# Antibody variants against a bacterial rhodanese-related sulfurtransferase

Target, a bacterial rhodanese-related sulfurtransferase: MYLLAMVMKQITVDIFEWLQNWYKKQCDGDWEHLYGIKIENIDNPGWSVSVDLIDTALTNRAFEKIQYDHGDDNWLICQVKDNKFEGAGDSDKLVEILSMFKQWVDNS

Starting antibody Fv, numbered sequentially along each chain: VH: EVQLVESGAEVKKPGSSVKVSCKASGGSLRNLFVSWVRQAPGQGLEWMGRILLHFDFARYAQKFQGRVTITADESTSTAYMELSSLRSEDTAVYYCARINKLAGGWVLDYWGQGTTVTVSS VL: QSALTQPASVSGSLGQSVTISCTGTSSEFANLDFVSWYQQHPGKAPNLMIYDTNRASGVSNRFSGSKSGNTASLTISGLQAEDEADYYCSSWLPKTGAVFGGGTKLTVL

A model of the two together, with the target as the first chain:
């Protein structure tokens, strides 16, 4: 029981370290001057995430749009459009959006 | 501050469709929620649906499910409402309005000027 | 037939006070925790006046909102000619969206 709880806790802590490492892998002297990652708040309230995909290994990789709306406090949308990964959700969705991006990157 | 400008008046025949636009400008537009509300002549306000403009992500009132399509064009900051299979009772003014959360509740705090749609034979 | 019921009309004289009621008629509105009020002049879009018990920006202190149980009220004191308009209450269902009352026509005598 402690080992499982420790593994679940470590998976949660790793998402931002994973994102940091993914960003570092895209830096080639040019990409980081033109492109990047944007995480912002939505006024009503929530999170918006944008990750530039151009000139990465993810350029032209298919992404099946993920969306649900269970009310104003439980909604999410993730999509790939115009060479960007884009996610939005309510106030509790930041980690889930980033996890959707990680799963997509890892599962091809 | 946000401003909402709607498209011009339309006259339509029964059985056709209409598409009304709502262009947003000013303020922060990135994560704008827009509602559509209609008002038949001499009658009250009726909520039709809403969209998160940037993501083209819509929700519809049950009454209009299947006849209304709400979309957005993020590049032009424009929301659209299309109503199909028009009937005479669809004659109304169609408003777009910004959704905002104030004091823990949801309100429509900025409204477009309205688009008159007339459905007649 | 609306889940929020308003009187069809109310009237008051210049300088008097008037109160417009908004009553929940369904289980979802058995307690009105948050009600907003909109003013609409003929040929114009609605304008947010009150959210819960707060005035929207730029709204005169002659307008006030209150609530108790399944009823919310808009009170307009010191009636002026420009207060003649239609008034709508509204509440929000998180899984649906906005619900409006049927509207009240205010006549200033």
């Amino acid at each position: 029981m402690y080992l499982l709880a420790m593994v679940m806790k470590q998976i949660t802590v790793d998402i931002f370290e994973w994102l940091q490492n993914w960003y570092k892998k895209q830096c080639d002297g040019d990409w980081e001057h033109l492109y990047g990652i944007k995480i912002e708040n939505i006024d009503n309230p929530g999170w918006s995430v944008s990750v530039d995909l151009i000139d990465t290994a993810l350029t032209n990789r298919a992404f099946e749009k993920i969306q649900y709306d269970h009310g104003d406090d439980n909604w999410l949308i993730c999509q790939v459009k115009d060479n960007k990964f884009e996610g939005a959700g309510d106030s509790d969705k930041l980690v889930e959006i980033l996890s959707m991006f990680k799963q997509w990157v890892d599962n091809s | 501050e946000v401003q909402l400008v709607e498209s011009g008046a339309e006259v339509k025949k029964p059985g056709s469709s209409v598409k009304v636009s709502c262009k947003a400008s000013g303020g922060s537009l990135r994560n704008l929620f827009v509602s559509w509300v209609r008002q038949a002549p001499g009658q009250g306000l009726e909520w039709m649906g809403r969209i998160l403009l940037h993501f083209d992500f819509a929700r519809y009132a049950q009454k209009f499910q299947g006849r209304v399509t709400i979309t957005a064009d993020e590049s032009t900051s424009t929301a659209y409402m299309e109503l199909s299979s028009l009937r005479s009772e669809d004659t109304a003014v169609y408003y777009c309005a910004r959704i905002n959360k104030l004091a823990g509740g949801w309100v429509l705090d900025y409204w477009g000027q309205g688009t008159t749609v007339t459905v007649s034979s | 037939q609306s889940a929020l019921t308003q009187p069809a009309s109310v009237s008051g004289s210049l300088g008097q006070s008037v109160t417009i009621s908004c009553t929940g008629t369904s289980s979802e509105f058995a307690n009105l925790d948050f009600v907003s009020w909109y003013q609409q002049h003929p040929g114009k879009a609605p304008n947010l006046m009150i959210y819960d018990t707060n005035r929207a920006s730029g709204v005169s202190n002659r307008f006030s909102g209150s609530k108790s149980g399944n009823t919310a009220s808009l009170t307009i004191s010191g009636l002026q000619a420009e207060d003649e308009a239609d008034y709508y209450c509204s509440s929000w269902l998180p899984k649906t969206g906005a619900v409006f009352g049927g509207g009240t026509k205010l006549t200033v005598l």

All structures here, and all judgments of stronger, weaker or unchanged binding, are computed rather than measured.

## Heavy-chain aromatics of the three CDRs

Problem 1. Should heavy F33L/F55I go into the affinity-maturation round?

Solution. It is optional; predicted binding is about the same, so the starting design remains the reference. In CDR-H1, F33 rests against target N44 and W75, whereas L33 only grazes N44. In CDR-H2, I55 covers the same strand residues as F55: target I77, E86, G87 and A88.

Elsewhere, heavy N31 gains contact with target D43 and heavy H54 hydrogen-bonds to target S48, while heavy R50 loses its salt bridge to target D69. Isoleucine seems a workable hydrophobic substitute at 55, although gains and losses may be cancelling.

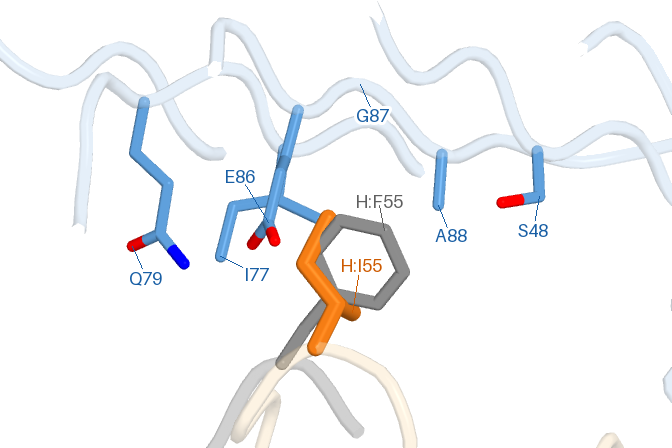
Heavy F55I, with the old side chain in gray, the new one in orange and target residues including I77, E86, G87 and A88 in blue. Throughout, dashed lines are the polar contacts of just the one model drawn; the discussion ignores those that don't recur across predictions.

Problem 2. Does binding survive heavy W106Y intact?

Solution. Yes, and it is predicted to improve, making this variant the reference. The CDR-H3 tryptophan lies against target loop residues N44 and D72, and tyrosine keeps only the D72 contact. A smaller ring with a hydroxyl may suit these polar loops, but the contacts alone do not explain the gain.

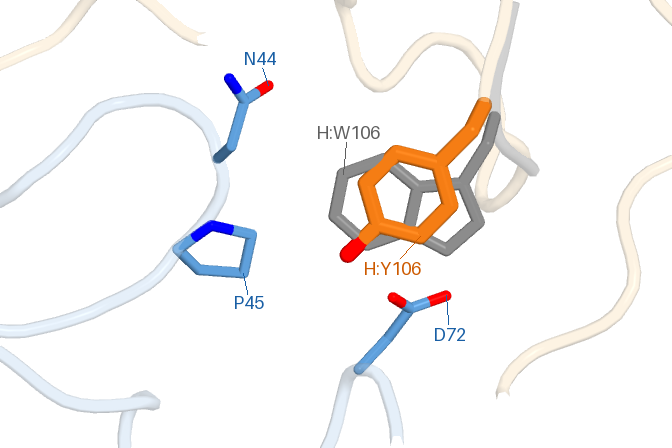
Heavy W106Y beside target N44, P45 and D72.

## Around target D69, D72 and the I42 to P45 segment

Problem 3. Should heavy R50S be avoided?

Solution. Yes, predicted binding drops sharply, and the reference keeps R50. This CDR-H2 arginine forms a salt bridge with target D69, while the short, uncharged serine makes no lasting contact. Variant 1 loses that bridge at no net cost but retains the arginine, so positive charge near this acidic patch may matter more than one particular pairing.

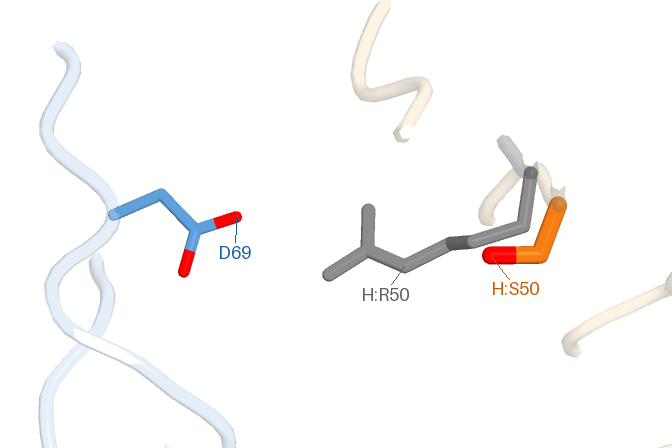
Heavy R50S with target D69.

Problem 4. What's heavy N31F/R50K/K101Y likely to do to binding?

Solution. It is predicted to enhance it, and all three edits enter the reference. In CDR-H1, F31 keeps the asparagine's contact with target I42 and adds S48. Heavy K50 stays positive but pairs with target D72 instead of D69. In CDR-H3, Y101 still sits against target P45, without the backbone hydrogen bond that K101 makes to N44.

Nearby, heavy F55 reaches target Q79, and heavy Y106 hydrogen-bonds to the backbone of target N44. Heavy R30 loses a hydrogen bond to target S48, and light K95 loosens from target H70. Aromatic rings plausibly suit the nonpolar I42 and P45, but no single edit can take the credit.

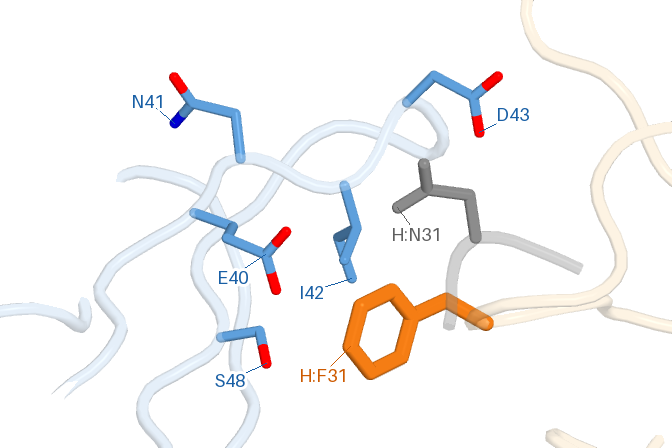
Heavy N31F with target E40, N41, I42, D43 and S48.

Problem 5. Should heavy R59Q/Y101F/Y106G go into the affinity-maturation round?

Solution. No; it seems to undermine predicted binding severely, and the reference stands. The variant cannot be placed reliably on the target, so its contacts are unknown.

In the reference, R59 of CDR-H2 forms salt bridges with target D69 and D72, heavy Y101 meets target P45, and heavy Y106 engages target N44 and D72. The edits remove a charge, a hydroxyl and a whole side chain, respectively. The first and last look the most disruptive, though their effects cannot be separated.

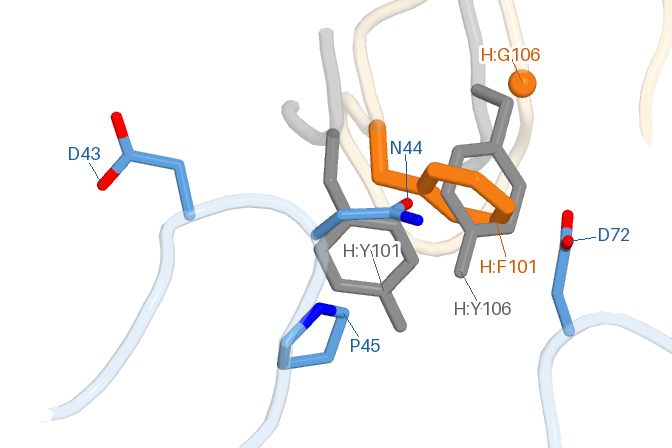
Heavy Y101F/Y106G with target D43, N44, P45 and D72.

## CDR-H2 and the light-chain edge

Problem 6. Does binding survive heavy F55N with light K95Y intact?

Solution. No, it is predicted to weaken, so neither edit is kept. Heavy F55 spans target I77, Q79, E86, G87 and A88, whereas N55 retains only I77 and a backbone hydrogen bond to Q79. In CDR-L3, Y95 settles against target H70 and G71, which the lysine merely brushes.

Heavy F31 and F57 also pick up target E40 and D69, respectively. The decline despite these additions suggests that hydrophobic coverage at heavy 55 matters, although the light edit could contribute.

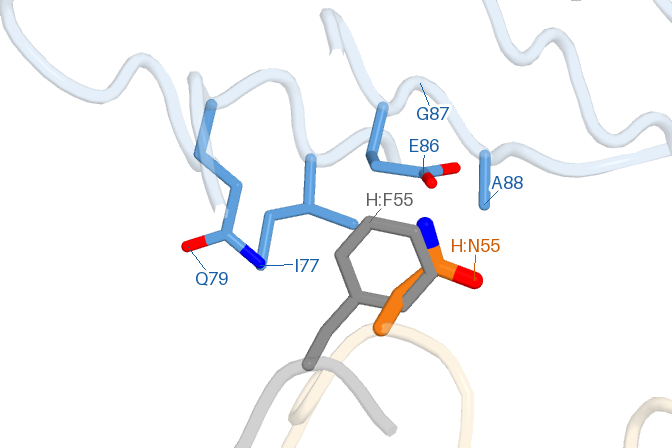
Heavy F55N with target I77, Q79, E86, G87 and A88.

Problem 7. Should heavy K50E with light L93N be avoided?

Solution. Yes, computed binding falls steeply, and the reference is unchanged. Heavy K50 pairs with target D72, which L93 in CDR-L3 only skims. The variant yields no trustworthy complex to compare. Glutamate would put negative charge near target D69 and D72, so repulsion is a reasonable inference, consistent with heavy R50S, though the light edit's share is unknown.

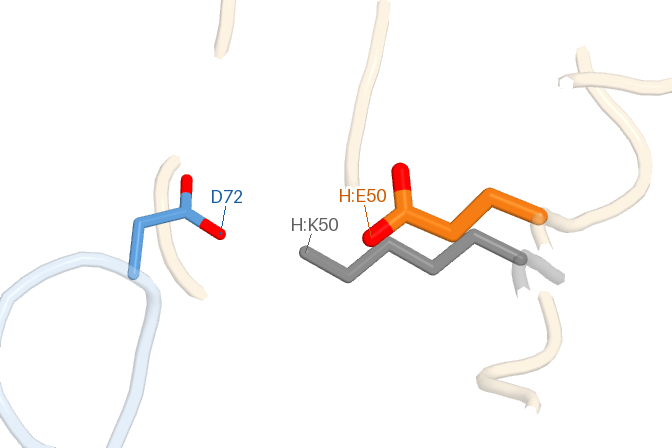
Heavy K50E with target D72.

Problem 8. What's heavy F55W/Y101M likely to do to binding?

Solution. It is expected to diminish it greatly, and both edits are set aside. Heavy W55 still covers target I77, E86, G87 and A88 but loses Q79. Heavy M101 contacts target P45, as the tyrosine does, while heavy F31 gains target E40 and heavy F57 gains target D69.

Such modest shifts do not explain so large a drop. Tryptophan may be too bulky for the site, or flexible methionine may fit the proline less well than a flat ring.

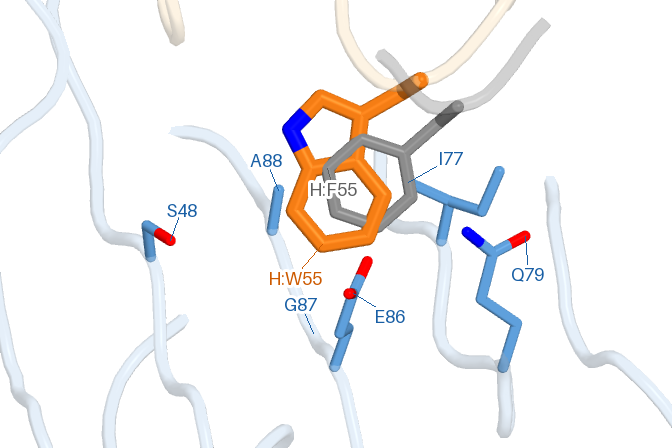
Heavy F55W among target residues including I77, Q79, E86 and A88.

Problem 9. Should light N31K go into the affinity-maturation round?

Solution. It is optional; modelled binding seems unaffected, and the reference keeps the asparagine. Neither residue at this CDR-L1 position holds a stable contact with the target, which probably leaves the added charge little to do.

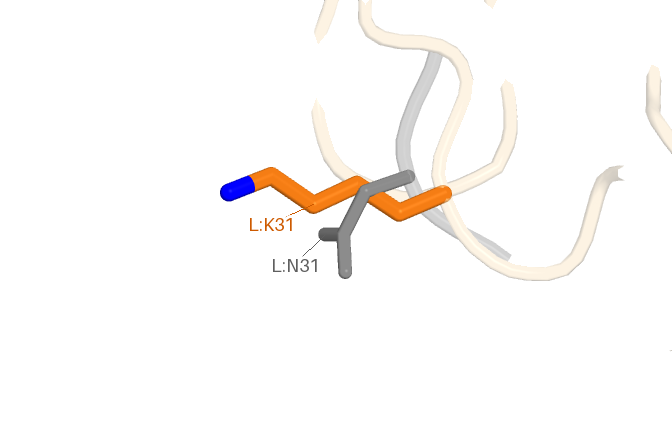
Light N31K, with no target residue close enough to be drawn.

## The strand surface around target W75 and I77

Problem 10. Does binding survive heavy F57L intact?

Solution. No, the prediction is much weaker binding, so F57 stays. This CDR-H2 ring lies across target Q67, W75 and I77. Leucine keeps W75 and I77 but no longer reaches Q67. Because the edit comes alone, it suggests that hydrophobicity is insufficient here and that the ring's reach or flat shape matters.

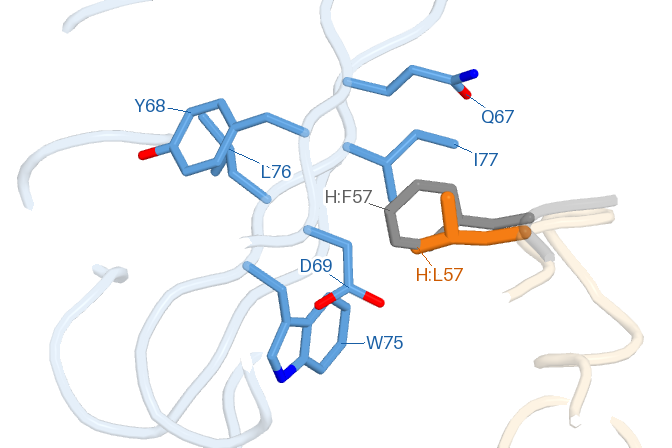
Heavy F57L with target residues including Q67, W75 and I77.

Problem 11. Should heavy F33Y/F55H with light K95H be avoided?

Solution. Yes, predicted binding drops, and the reference holds. Heavy Y33 keeps target N44 but loses W75. Heavy H55 trades the phenylalanine's broad coverage for contact with target A88, a hydrogen bond to S48 and a backbone hydrogen bond to Q79. Light H95 firms up the lysine's faint contacts, hydrogen-bonding to the backbone of target H70 and resting against G71.

Heavy F31 and F57 again add target E40 and D69, and heavy H54 gains a backbone hydrogen bond to target K81. As in variant 6, new polar contacts appear not to repay lost hydrophobic packing, though no edit is isolated.

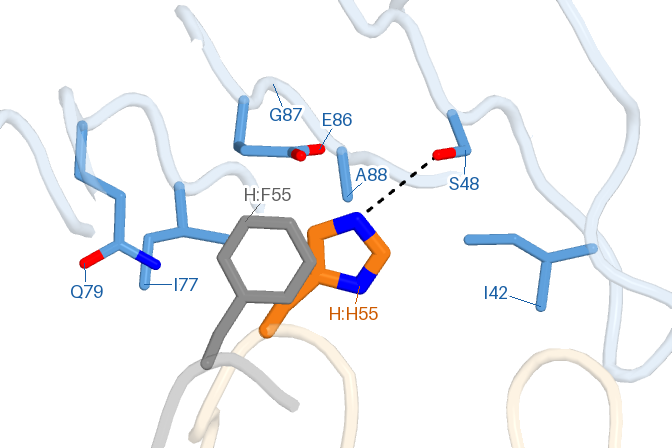
Heavy F55H with target residues including S48, I77, Q79 and A88.

Problem 12. Should heavy R59W go into the affinity-maturation round?

Solution. No; it is predicted to undermine binding badly, and R59 is retained. Tryptophan hydrogen-bonds to target D69 and lies against D69 and W75, but the arginine's salt bridges to D69 and D72 are gone. Light W92 also loses its hydrogen bond to target D72, while light K95 gains one to the backbone of target H70. Extra packing seems a poor replacement for charge at this pair of aspartates.

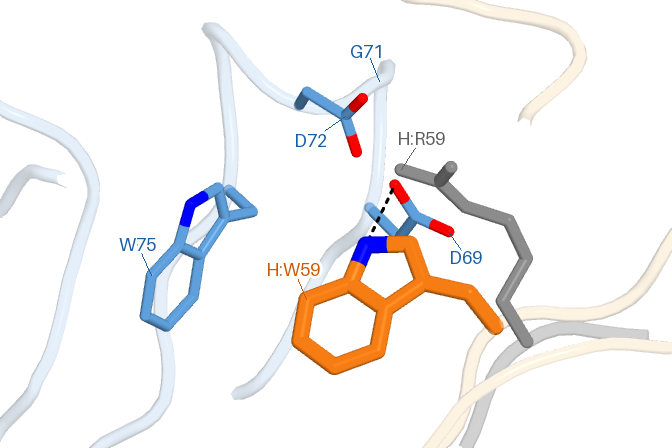
Heavy R59W with target D69, G71, D72 and W75.

## Target D72 and its surroundings

Problem 13. Does binding survive heavy K50R/Y106L intact?

Solution. No, modelled binding weakens, and the variant is not adopted. Heavy R50 forms its salt bridge with target D69 in place of the lysine's D72. Heavy L106 makes only glancing contact with target N44 and D72, losing the tyrosine's close fit and its hydrogen bond to the N44 backbone. Since position 50 stays positive, the leucine is the likelier cause.

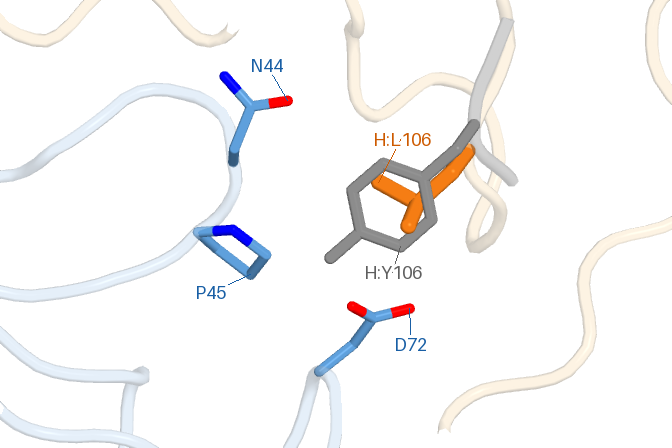
Heavy Y106L with target N44, P45 and D72.

Problem 14. What's heavy K50R/L52F likely to do to binding?

Solution. It is expected to enhance it, and this variant becomes the reference. Heavy R50 again switches from target D72 to D69. In CDR-H2, L52 contacts only target W75, whereas F52 reaches I42, W75 and A88. Heavy F31 also gains target E40.

The larger ring plausibly fills space among these hydrophobic strand residues. Variant 13 shares K50R yet fares worse, which points toward L52F as the helpful edit, although it is never tested alone.

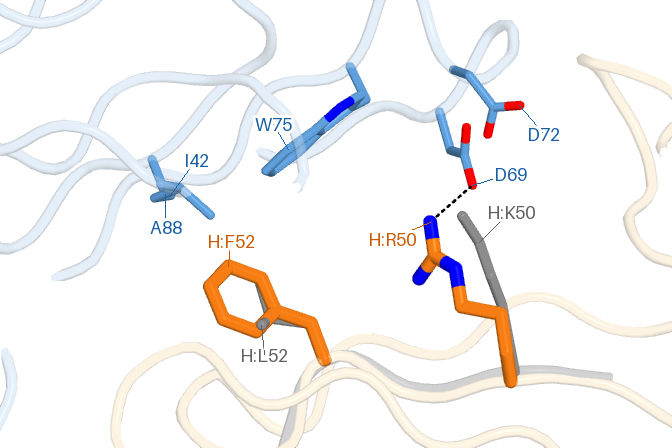
Heavy K50R/L52F with target I42, D69, D72, W75 and A88.

Problem 15. Should light P94S be avoided?

Solution. Not necessarily; it is predicted to be about neutral, and the reference keeps P94. Both residues at this CDR-L3 position make a backbone-to-backbone hydrogen bond with target D72. Serine adds another bond to the D72 backbone without evident benefit, perhaps because it also gives up proline's rigidity.

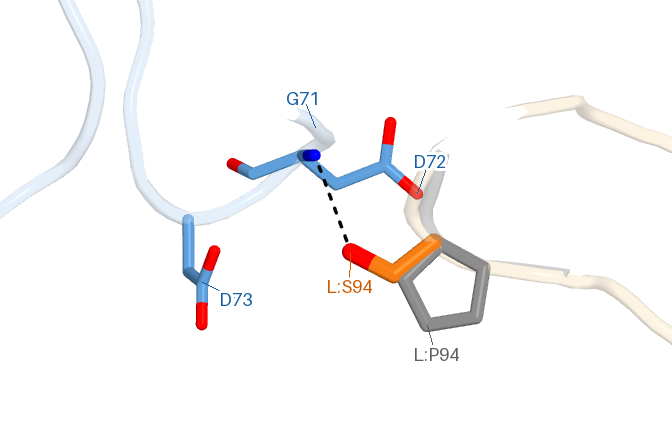
Light P94S with target G71, D72 and D73.

## The whole interface

The best design overall is variant 14, carrying heavy N31F/L52F/K101Y/W106Y, with heavy 50 back at its original arginine and the light chain unchanged. It is predicted to bind far better than the start, and its interface is modelled with confidence.

Final design: VH: EVQLVESGAEVKKPGSSVKVSCKASGGSLRFLFVSWVRQAPGQGLEWMGRIFLHFDFARYAQKFQGRVTITADESTSTAYMELSSLRSEDTAVYYCARINYLAGGYVLDYWGQGTTVTVSS VL: QSALTQPASVSGSLGQSVTISCTGTSSEFANLDFVSWYQQHPGKAPNLMIYDTNRASGVSNRFSGSKSGNTASLTISGLQAEDEADYYCSSWLPKTGAVFGGGTKLTVL

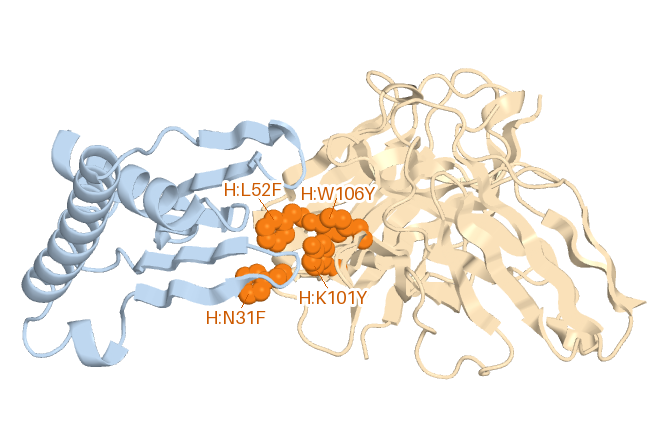
The final complex, with the target in pale blue, the binder in pale orange and side chains that differ from the start as orange spheres.

The predictions favor positive charge facing target D69 and D72: arginine or lysine at heavy 50, and arginine at heavy 59. Across the strand surface formed by target I42, W75, I77 and A88, they favor phenylalanine at heavy 31, 52, 55 and 57. The evidence is most direct at 57, and isoleucine appears tolerable at 55. Tyrosine is favored at heavy 106, beside target N44 and D72, and less certainly at heavy 101, against target P45.

Supporting contacts join heavy R30 to target E40, heavy F33 to target N44 and W75, heavy H54 to target E86, and light W92 and P94 to target D72. Light 31 and 94 tolerate the edits tried.

The predictions argue against removing the charge at heavy 50 or 59 and against replacing the ring at heavy 57 with leucine. On the evidence of combined edits, they also disfavor an acid at heavy 50, polar or oversized side chains at heavy 55, and loss of the aromatic ring at heavy 106.